The target is endoribonuclease YbeY from the Patescibacteria group.

Target sequence: MTIVEYNNFTIQRRTKGTIPNVPFLELKNALLGKKYELSLVFPTLKESIELHTAWKNKSNPVNILSFPLDDNEGEIFITLSKARSEARKYGRTYHNHLIFLFIHGCLHLKGMVHGDKMEEAEKFWCSKFFI

Starting nanobody, numbered sequentially along the chain: EVQLQASGGGLVQPGGSLRLSCAASGISSDDTIRSWYRQAPGKQREVVATILPEGSTFYQDSVEGRFTISRDMAKNTVYLQMNSLKPEDTAVYFCNALDVEEGLVEYWGQGTQVTVSS

The two are predicted to dock like this:
């Protein structure tokens, strides 16, 4: 398990494997602001399934879970094995798919739900980063 | 009032280089995402390079390895170094700033023409 701490941002890796060099801190600050307290976790597949079951009453692993804890605090869980396999299915690099998932999670933490407004926001941010 | 002033365009031979500059006033360099866009005749305006406030950079596939976005924080100026220029890089280039602190307000500079011809 590896923990990297920044001001108002923590990254915890609980699984093996390579993580592409994504500027998560800079993306977090742009999407959520410097004062937002975010925990980014890369869980094991087992942990991902347990979280999905506990909070969504489903037993399959998911690529991403977002938990708003407070107006200025939240958690994002990204399951790296699911993210990697999804990237290949859609013809996207693993690096770019992680950026997309992180944008998606941050928008959910801001209170956005599926719909035209969220899709517009995703397209806007993805265009800035060429994904 | 926010002002973005792009400059440095011109006529250059294929394989040549140009450096574009975008001087900004009325916005903070600490709190803005800066981008270069281009628009070729008859085409839609497209982003080619982006730099985050903390310095991370992103590039369109067609320009990666040839173009470099950078900035001078003290001068509140963003640059686009364009090397190995190709005729397909011919376009009007625009600088863009997105203020992430003040409600995601987007600002545009006037364009500067880049022409790459043999």
């Amino acid at each position: 398990m590896t923990i990297v701490e920044y001001n108002n941002f923590t990254i915890q890796r609980r699984t093996k494997g390579t993580i592409p060099n994504v500027p998560f801190l800079e993306l977090k600050n742009a999407l959520l602001g410097k004062k937002y307290e975010l925990s980014l976790v890369f869980p094991t597949l087992k942990e991902s399934i347990e979280l999905h079951t506990a909070w969504k009453n489903k037993s399959n692993p998911v690529n991403i879970l977002s938990f708003p804890l407070d107006d200025n605090e939240g958690e994002i869980f990204i399951t790296l094995s699911k993210a990697r396999s999804e990237a290949r299915k859609y013809g996207r690099t693993y690096h770019n798919h992680l950026i997309f998932l992180f944008i998606h999670g941050c928008l959910h933490l801001k209170g956005m739900v599926h719909g035209d407004k969220m899709e517009e926001a995703e397209k806007f941010w993805c265009s800035k980063f060429f994904i | 009032e926010v002002q973005l002033q792009a400059s440095g365009g011109g006529l250059v031979q294929p394989g040549g280089s140009l450096r574009l500059s975008c001087a900004a006033s009325g916005i903070s360099s600490d709190d803005t995402i800066r981008s270069w866009y281009r628009q070729a005749p008859g085409k839609q305006r497209e982003v080619v390079a982006t730099i985050l406030p903390e310095g991370s950079t992103f590039y369109q596939d067609s320009v990666e390895g040839r173009f470099t976005i950078s900035r001078d924080m003290a001068k509140n100026t963003v640059y686009l170094q364009m090397n190995s220029l190709k005729p397909e890089d011919t376009a009007v280039y625009f600088c863009n700033a997105l203020d992430v602190e003040e409600g995601l307000v987007e600002y545009w500079g006037q364009g500067t023409q880049v022409t790459v011809s043999s």

All structures and outcomes here are computed rather than measured, with each effect judged by comparing predicted interfaces.

## Variant 1: D30H and D31F

Swapping D30H and D31F into CDR1 gives a variant that underperforms the starting design in silico. Both aspartates originally graze the target's Lys34. Phe31 now rests against that lysine, while His30 makes no lasting contact. Removing negative charge beside a lysine may cost more than the new packing returns.

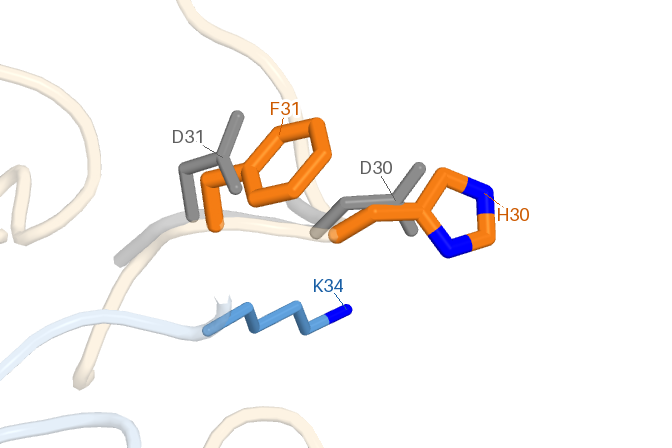
D30H and D31F near Lys34, with old side chains in gray, new ones in orange and target residues in blue. Only one of the repeated predictions is pictured each time, with dashes for its possible hydrogen bonds; the text counts only contacts that most of the models share.

## Variant 2: F58L and Y59D

The CDR2 swaps F58L and Y59D are predicted to be very harmful, leaving no reliable binding mode. In the running best, Phe58 lies against the target's Pro23, Phe129 and Phe130, and Tyr59 brushes Phe130. Shrinking one side chain and charging its neighbor plausibly suits this hydrophobic patch poorly.

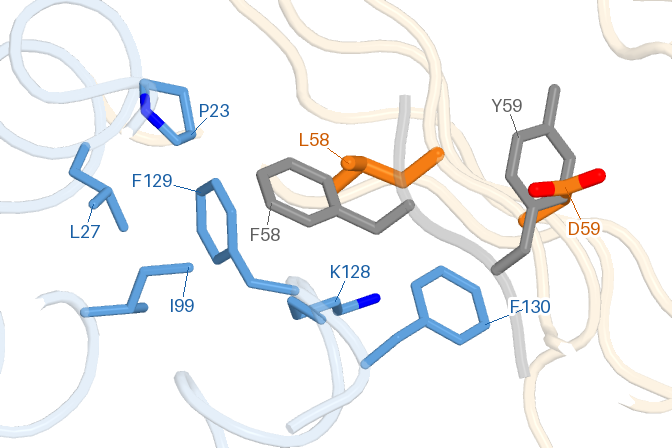
F58L and Y59D beside target Pro23, Phe129 and Phe130.

## Variant 3: D31N and L52N

With D31N in CDR1 and L52N in CDR2, the variant ranks far lower and cannot be placed confidently. Asp31 only skims the target's Lys34, but Leu52 sits against its Glu26 and Phe129. A polar amide is probably a poor substitute for leucine beside an aromatic ring, though either swap could contribute.

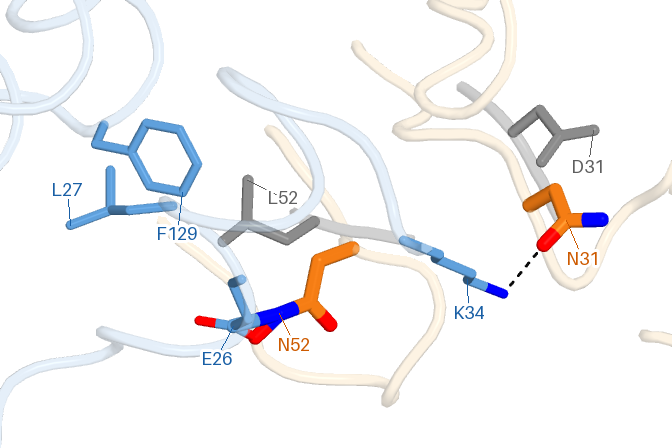
D31N and L52N with target Glu26, Lys34 and Phe129.

## Variant 4: L52V, F58S and N96D

L52V and F58S in CDR2, joined by N96D in CDR3, are strongly disfavored by the calculation. No dependable complex emerges. The CDR2 swaps shorten side chains that cover the target's Phe129. Aspartate could in principle replace Asn96 as a partner for the target's Lys128, but its own effect cannot be separated.

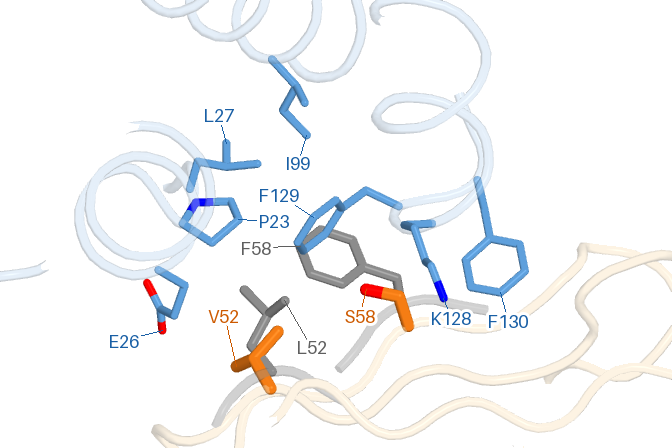
L52V and F58S near target Pro23, Glu26, Phe129 and Phe130.

## Variant 5: E54L and F58L

For E54L and F58L, both in CDR2, the predicted effect is negative. Leu54 removes a like charge near the target's Glu26, contacts Leu25 and Glu26, and hydrogen-bonds to the latter through its backbone. Leu58 keeps the target's Phe129 and Phe130 but loses Pro23, suggesting that leucine covers too little of the patch. The complex persists, so F58L need not cause the collapse seen in variant 2.

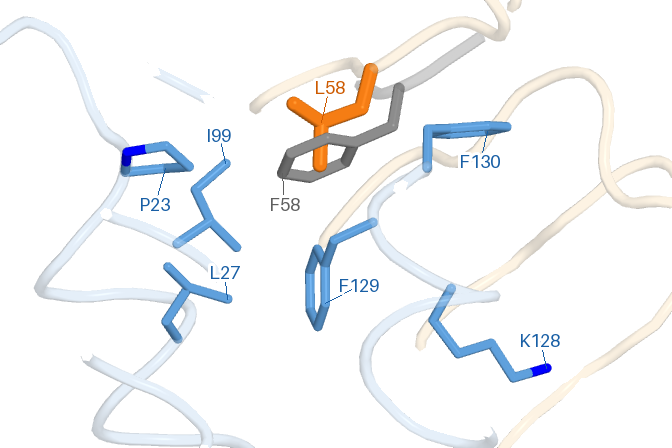
F58L among target Pro23, Ile99, Phe129 and Phe130.

## Variant 6: E54H and V100K

Pairing E54H in CDR2 with V100K in CDR3 lowers the ranking. His54 stays against the target's Glu26 and adds a backbone hydrogen bond, but loses the glutamate's bond to Asn29. The binder's Ser56 also loses its backbone bond to Glu26. Lys100 reaches the target's Ala30, where valine only grazes Ala30 and Trp125; a charge may be unwelcome on this nonpolar surface.

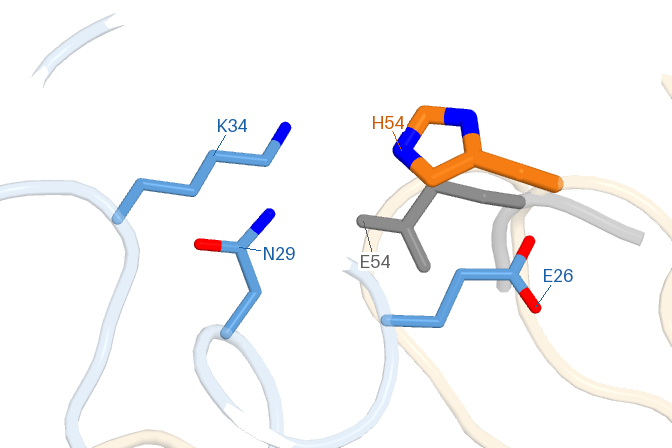
E54H beside target Glu26 and Asn29.

## Variant 7: D31E and F58P

The variant carrying D31E and F58P underperforms badly in silico, and its position on the target is uncertain. Glu31 preserves the negative charge of Asp31. Proline at 58 removes the ring that covers the target's Pro23, Phe129 and Phe130 and constrains the backbone, making it the likelier cause.

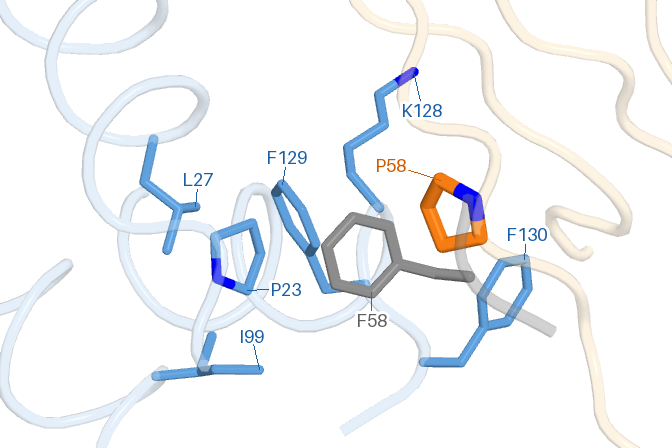
F58P facing target Pro23, Phe129 and Phe130.

## Variant 8: S35N, G55Y and L104I

S35N, G55Y and L104I, spread across the CDRs, are together predicted to be harmful. Like serine, Asn35 hardly reaches the target's Lys128. Tyr55 gives up glycine's backbone hydrogen bond to the target's Glu26, and Ile104 trades Trp125 for Phe124. The binder's Asn96 also loses its bond to Lys128, so several small disruptions may add up.

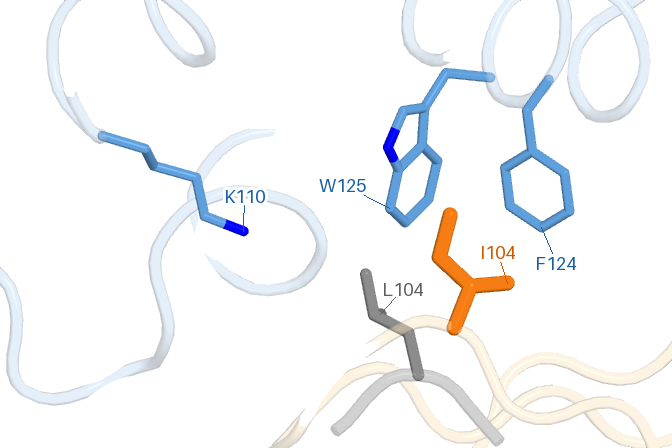
L104I near target Phe124 and Trp125.

## Variant 9: G55I and V100T

The combination of G55I and V100T is favored by the calculation and becomes the running best. Thr100 settles against the target's Ala30, and the binder's Leu52 gains Pro23. Positions 55 and 56 lose backbone bonds to the target's Glu26. The binder's Glu54 loses its bond to Asn29 but no longer brings its charge close to Glu26. Better packing and less repulsion may outweigh the lost bonds.

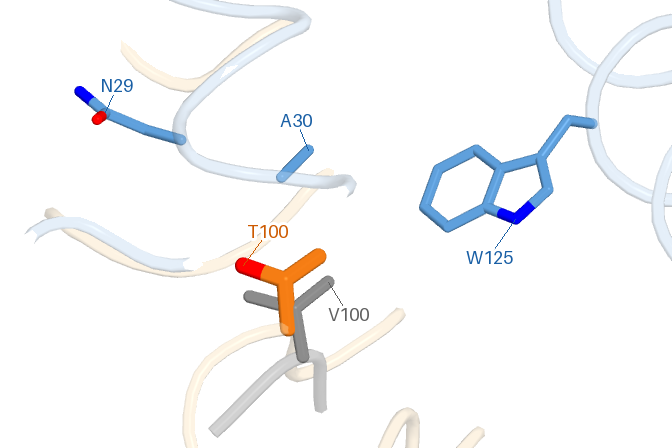
V100T beside target Ala30 and Trp125.

## Variant 10: N96Y and L104P

Adding N96Y and L104P in CDR3 outperforms the running best in silico, and both swaps are carried forward. Tyr96 retains the hydrogen bond to the target's Lys128 and also lies along its side chain. Pro104 contacts both Phe124 and Trp125 of the target, where leucine meets only the tryptophan. The binder's Thr100 gains Trp125 as Ile33 loses it. Proline's ring stacks well on aromatics and may also stiffen the loop.

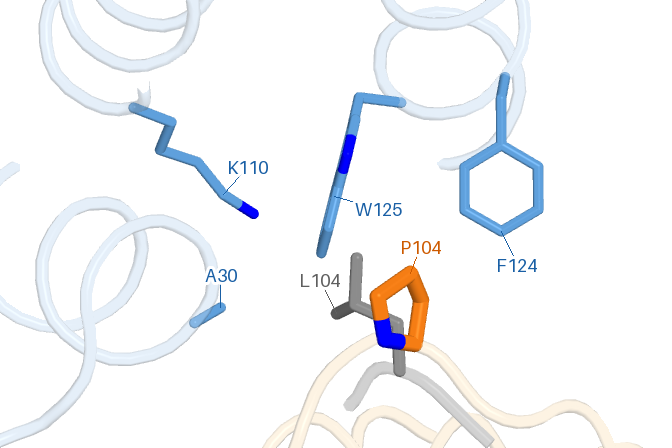
L104P next to target Phe124 and Trp125.

## Variant 11: L52N and P104I

L52N with P104I has a strongly negative predicted effect, and no convincing arrangement is found. The swaps alter separate contact areas: Leu52 covers the target's Pro23, Glu26 and Phe129, while Pro104 covers Phe124 and Trp125. The result echoes variant 3, again suggesting that position 52 needs a nonpolar side chain.

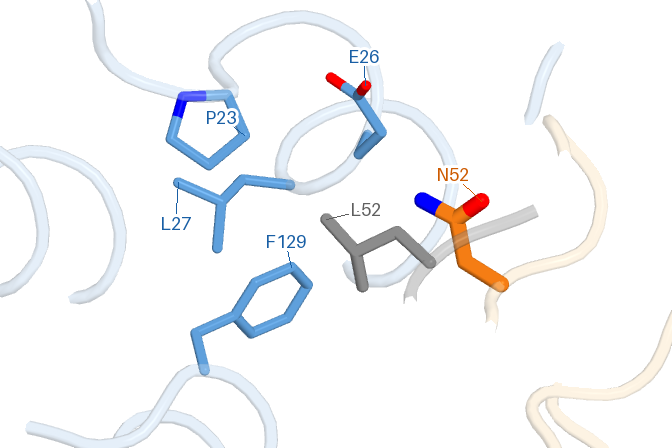
L52N among target Pro23, Glu26 and Phe129.

## Variant 12: T32V and E54L

T32V and E54L are predicted to be harmless, ranking about level with the running best, and are not kept. Position 32 in CDR1 makes no persistent contact either way. Leu54 reproduces glutamate's packing and backbone hydrogen bond with the target's Glu26, and a backbone bond requires no particular side chain.

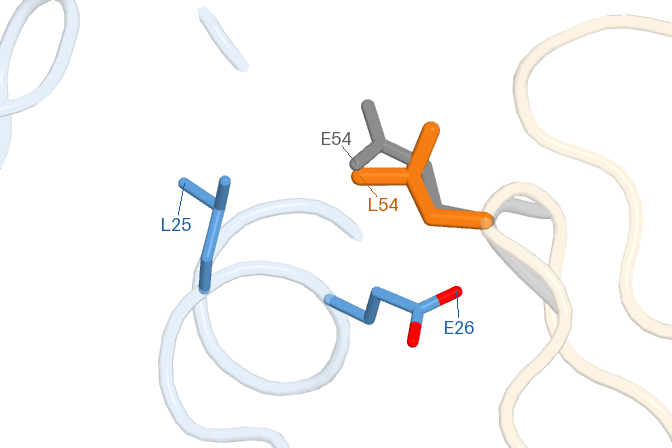
E54L beside target Leu25 and Glu26.

## Variant 13: S28T, E54L and I55G

With S28T, E54L and the reversion I55G, the variant ranks higher and replaces the running best. The contacts do not explain why. Position 28 in CDR1 remains unengaged, and positions 54 and 55 both have backbone bonds to the target's Glu26 before and after, the bond at 55 having reappeared in the running best. Glycine may relax the turn, but no swap is isolated.

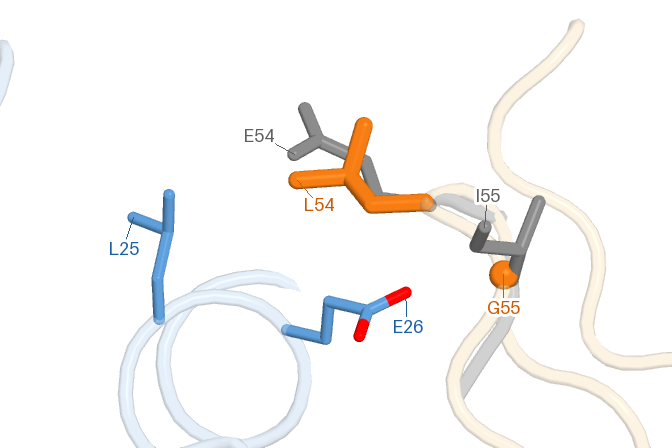
E54L and I55G near target Leu25 and Glu26.

## Variant 14: I33S and L52V

Introducing I33S and L52V causes severe underperformance in silico, with no trustworthy placement of the nanobody. Ile33 in CDR1 only brushes the target's Ala30 and Trp125, whereas Leu52 engages Pro23, Glu26 and Phe129. Valine may be too short to span them, although serine at 33 could also unsettle the loops.

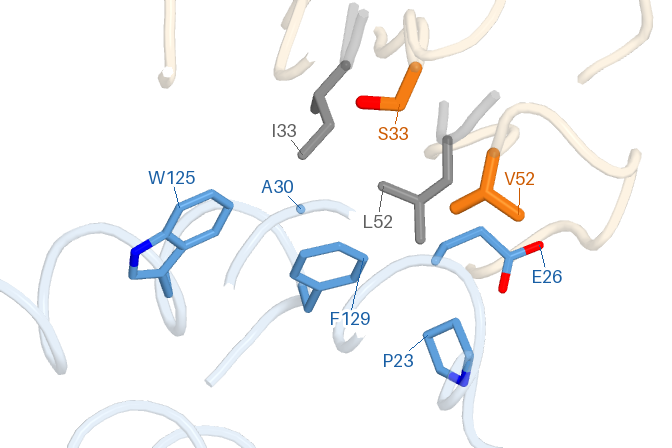
I33S and L52V with target Pro23, Glu26, Ala30, Trp125 and Phe129.

## Variant 15: L52Y, F58Y and Y96N

The calculation heavily disfavors L52Y, F58Y and Y96N together. Tyr52 gains a hydrogen bond to the backbone of the target's Lys128 but loses Pro23, while the binder's Thr50 loses its hold on that lysine. Tyr58 keeps only the target's Phe130, surrendering Pro23, Ile99 and Phe129, and Asn96 scarcely reaches Lys128. The bulkier, more polar rings appear to fit the patch poorly.

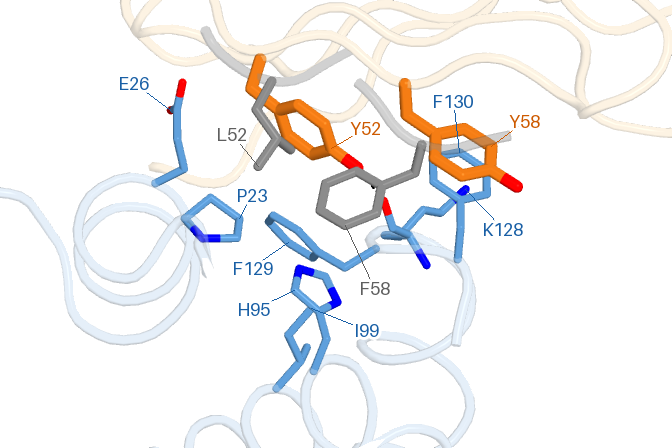
L52Y and F58Y around target Pro23, Ile99, Lys128, Phe129 and Phe130.

## Variant 16: F58M and Y96N

F58M combined with Y96N ranks far below the running best. Met58 holds the target's Phe129 and Phe130 but misses Pro23 and Ile99. Asn96 still hydrogen-bonds to the target's Lys128, yet lacks tyrosine's packing against it. Both swaps replace a broad ring with a narrower group, which probably explains the loss.

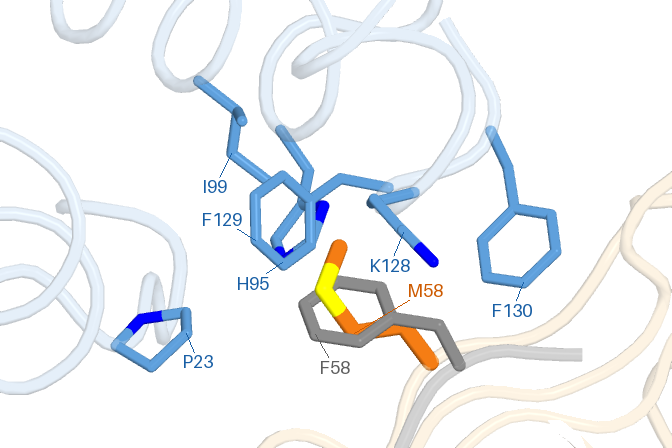
F58M among target Pro23, Ile99, Phe129 and Phe130.

## What the predictions favor

The best design overall is variant 13, which carries S28T, E54L, N96Y, V100T and L104P. It ranks far above the start and has a confidently predicted interface.

Final sequence: EVQLQASGGGLVQPGGSLRLSCAASGITSDDTIRSWYRQAPGKQREVVATILPLGSTFYQDSVEGRFTISRDMAKNTVYLQMNSLKPEDTAVYFCYALDTEEGPVEYWGQGTQVTVSS

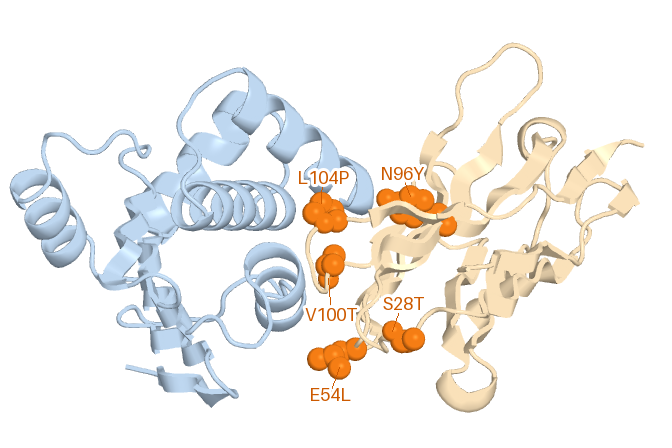
The final complex, with the target in pale blue, the binder in pale orange and side chains that differ from the start as orange spheres.

The predictions favor close hydrophobic coverage of the target's Pro23, Ile99, Phe129 and Phe130. The binder's Leu52 and Phe58 supply it, supported by framework Val47 and Gln60. Around the target's Ala30, Phe124 and Trp125, they favor compact, uncharged side chains: Leu98, Thr100 and Pro104.

Polar contacts complete the modelled interface. The target's Lys128 takes hydrogen bonds from the binder's Tyr37, Thr50 and Tyr96, with the aromatic ring at 96 adding packing. The target's Glu26 bonds to Ser56 and the backbone of Leu54 and Gly55, and its Lys34 forms a salt bridge with the binder's Asp31.

The changes to avoid are shrinking, enlarging or adding polarity to positions 52 and 58, and, more tentatively, placing lysine at 100 or removing the CDR1 aspartates. Because swaps are always tested in groups, these preferences remain inferences, best supported at Leu52 and Phe58, where every replacement tried belongs to a lower-ranking variant.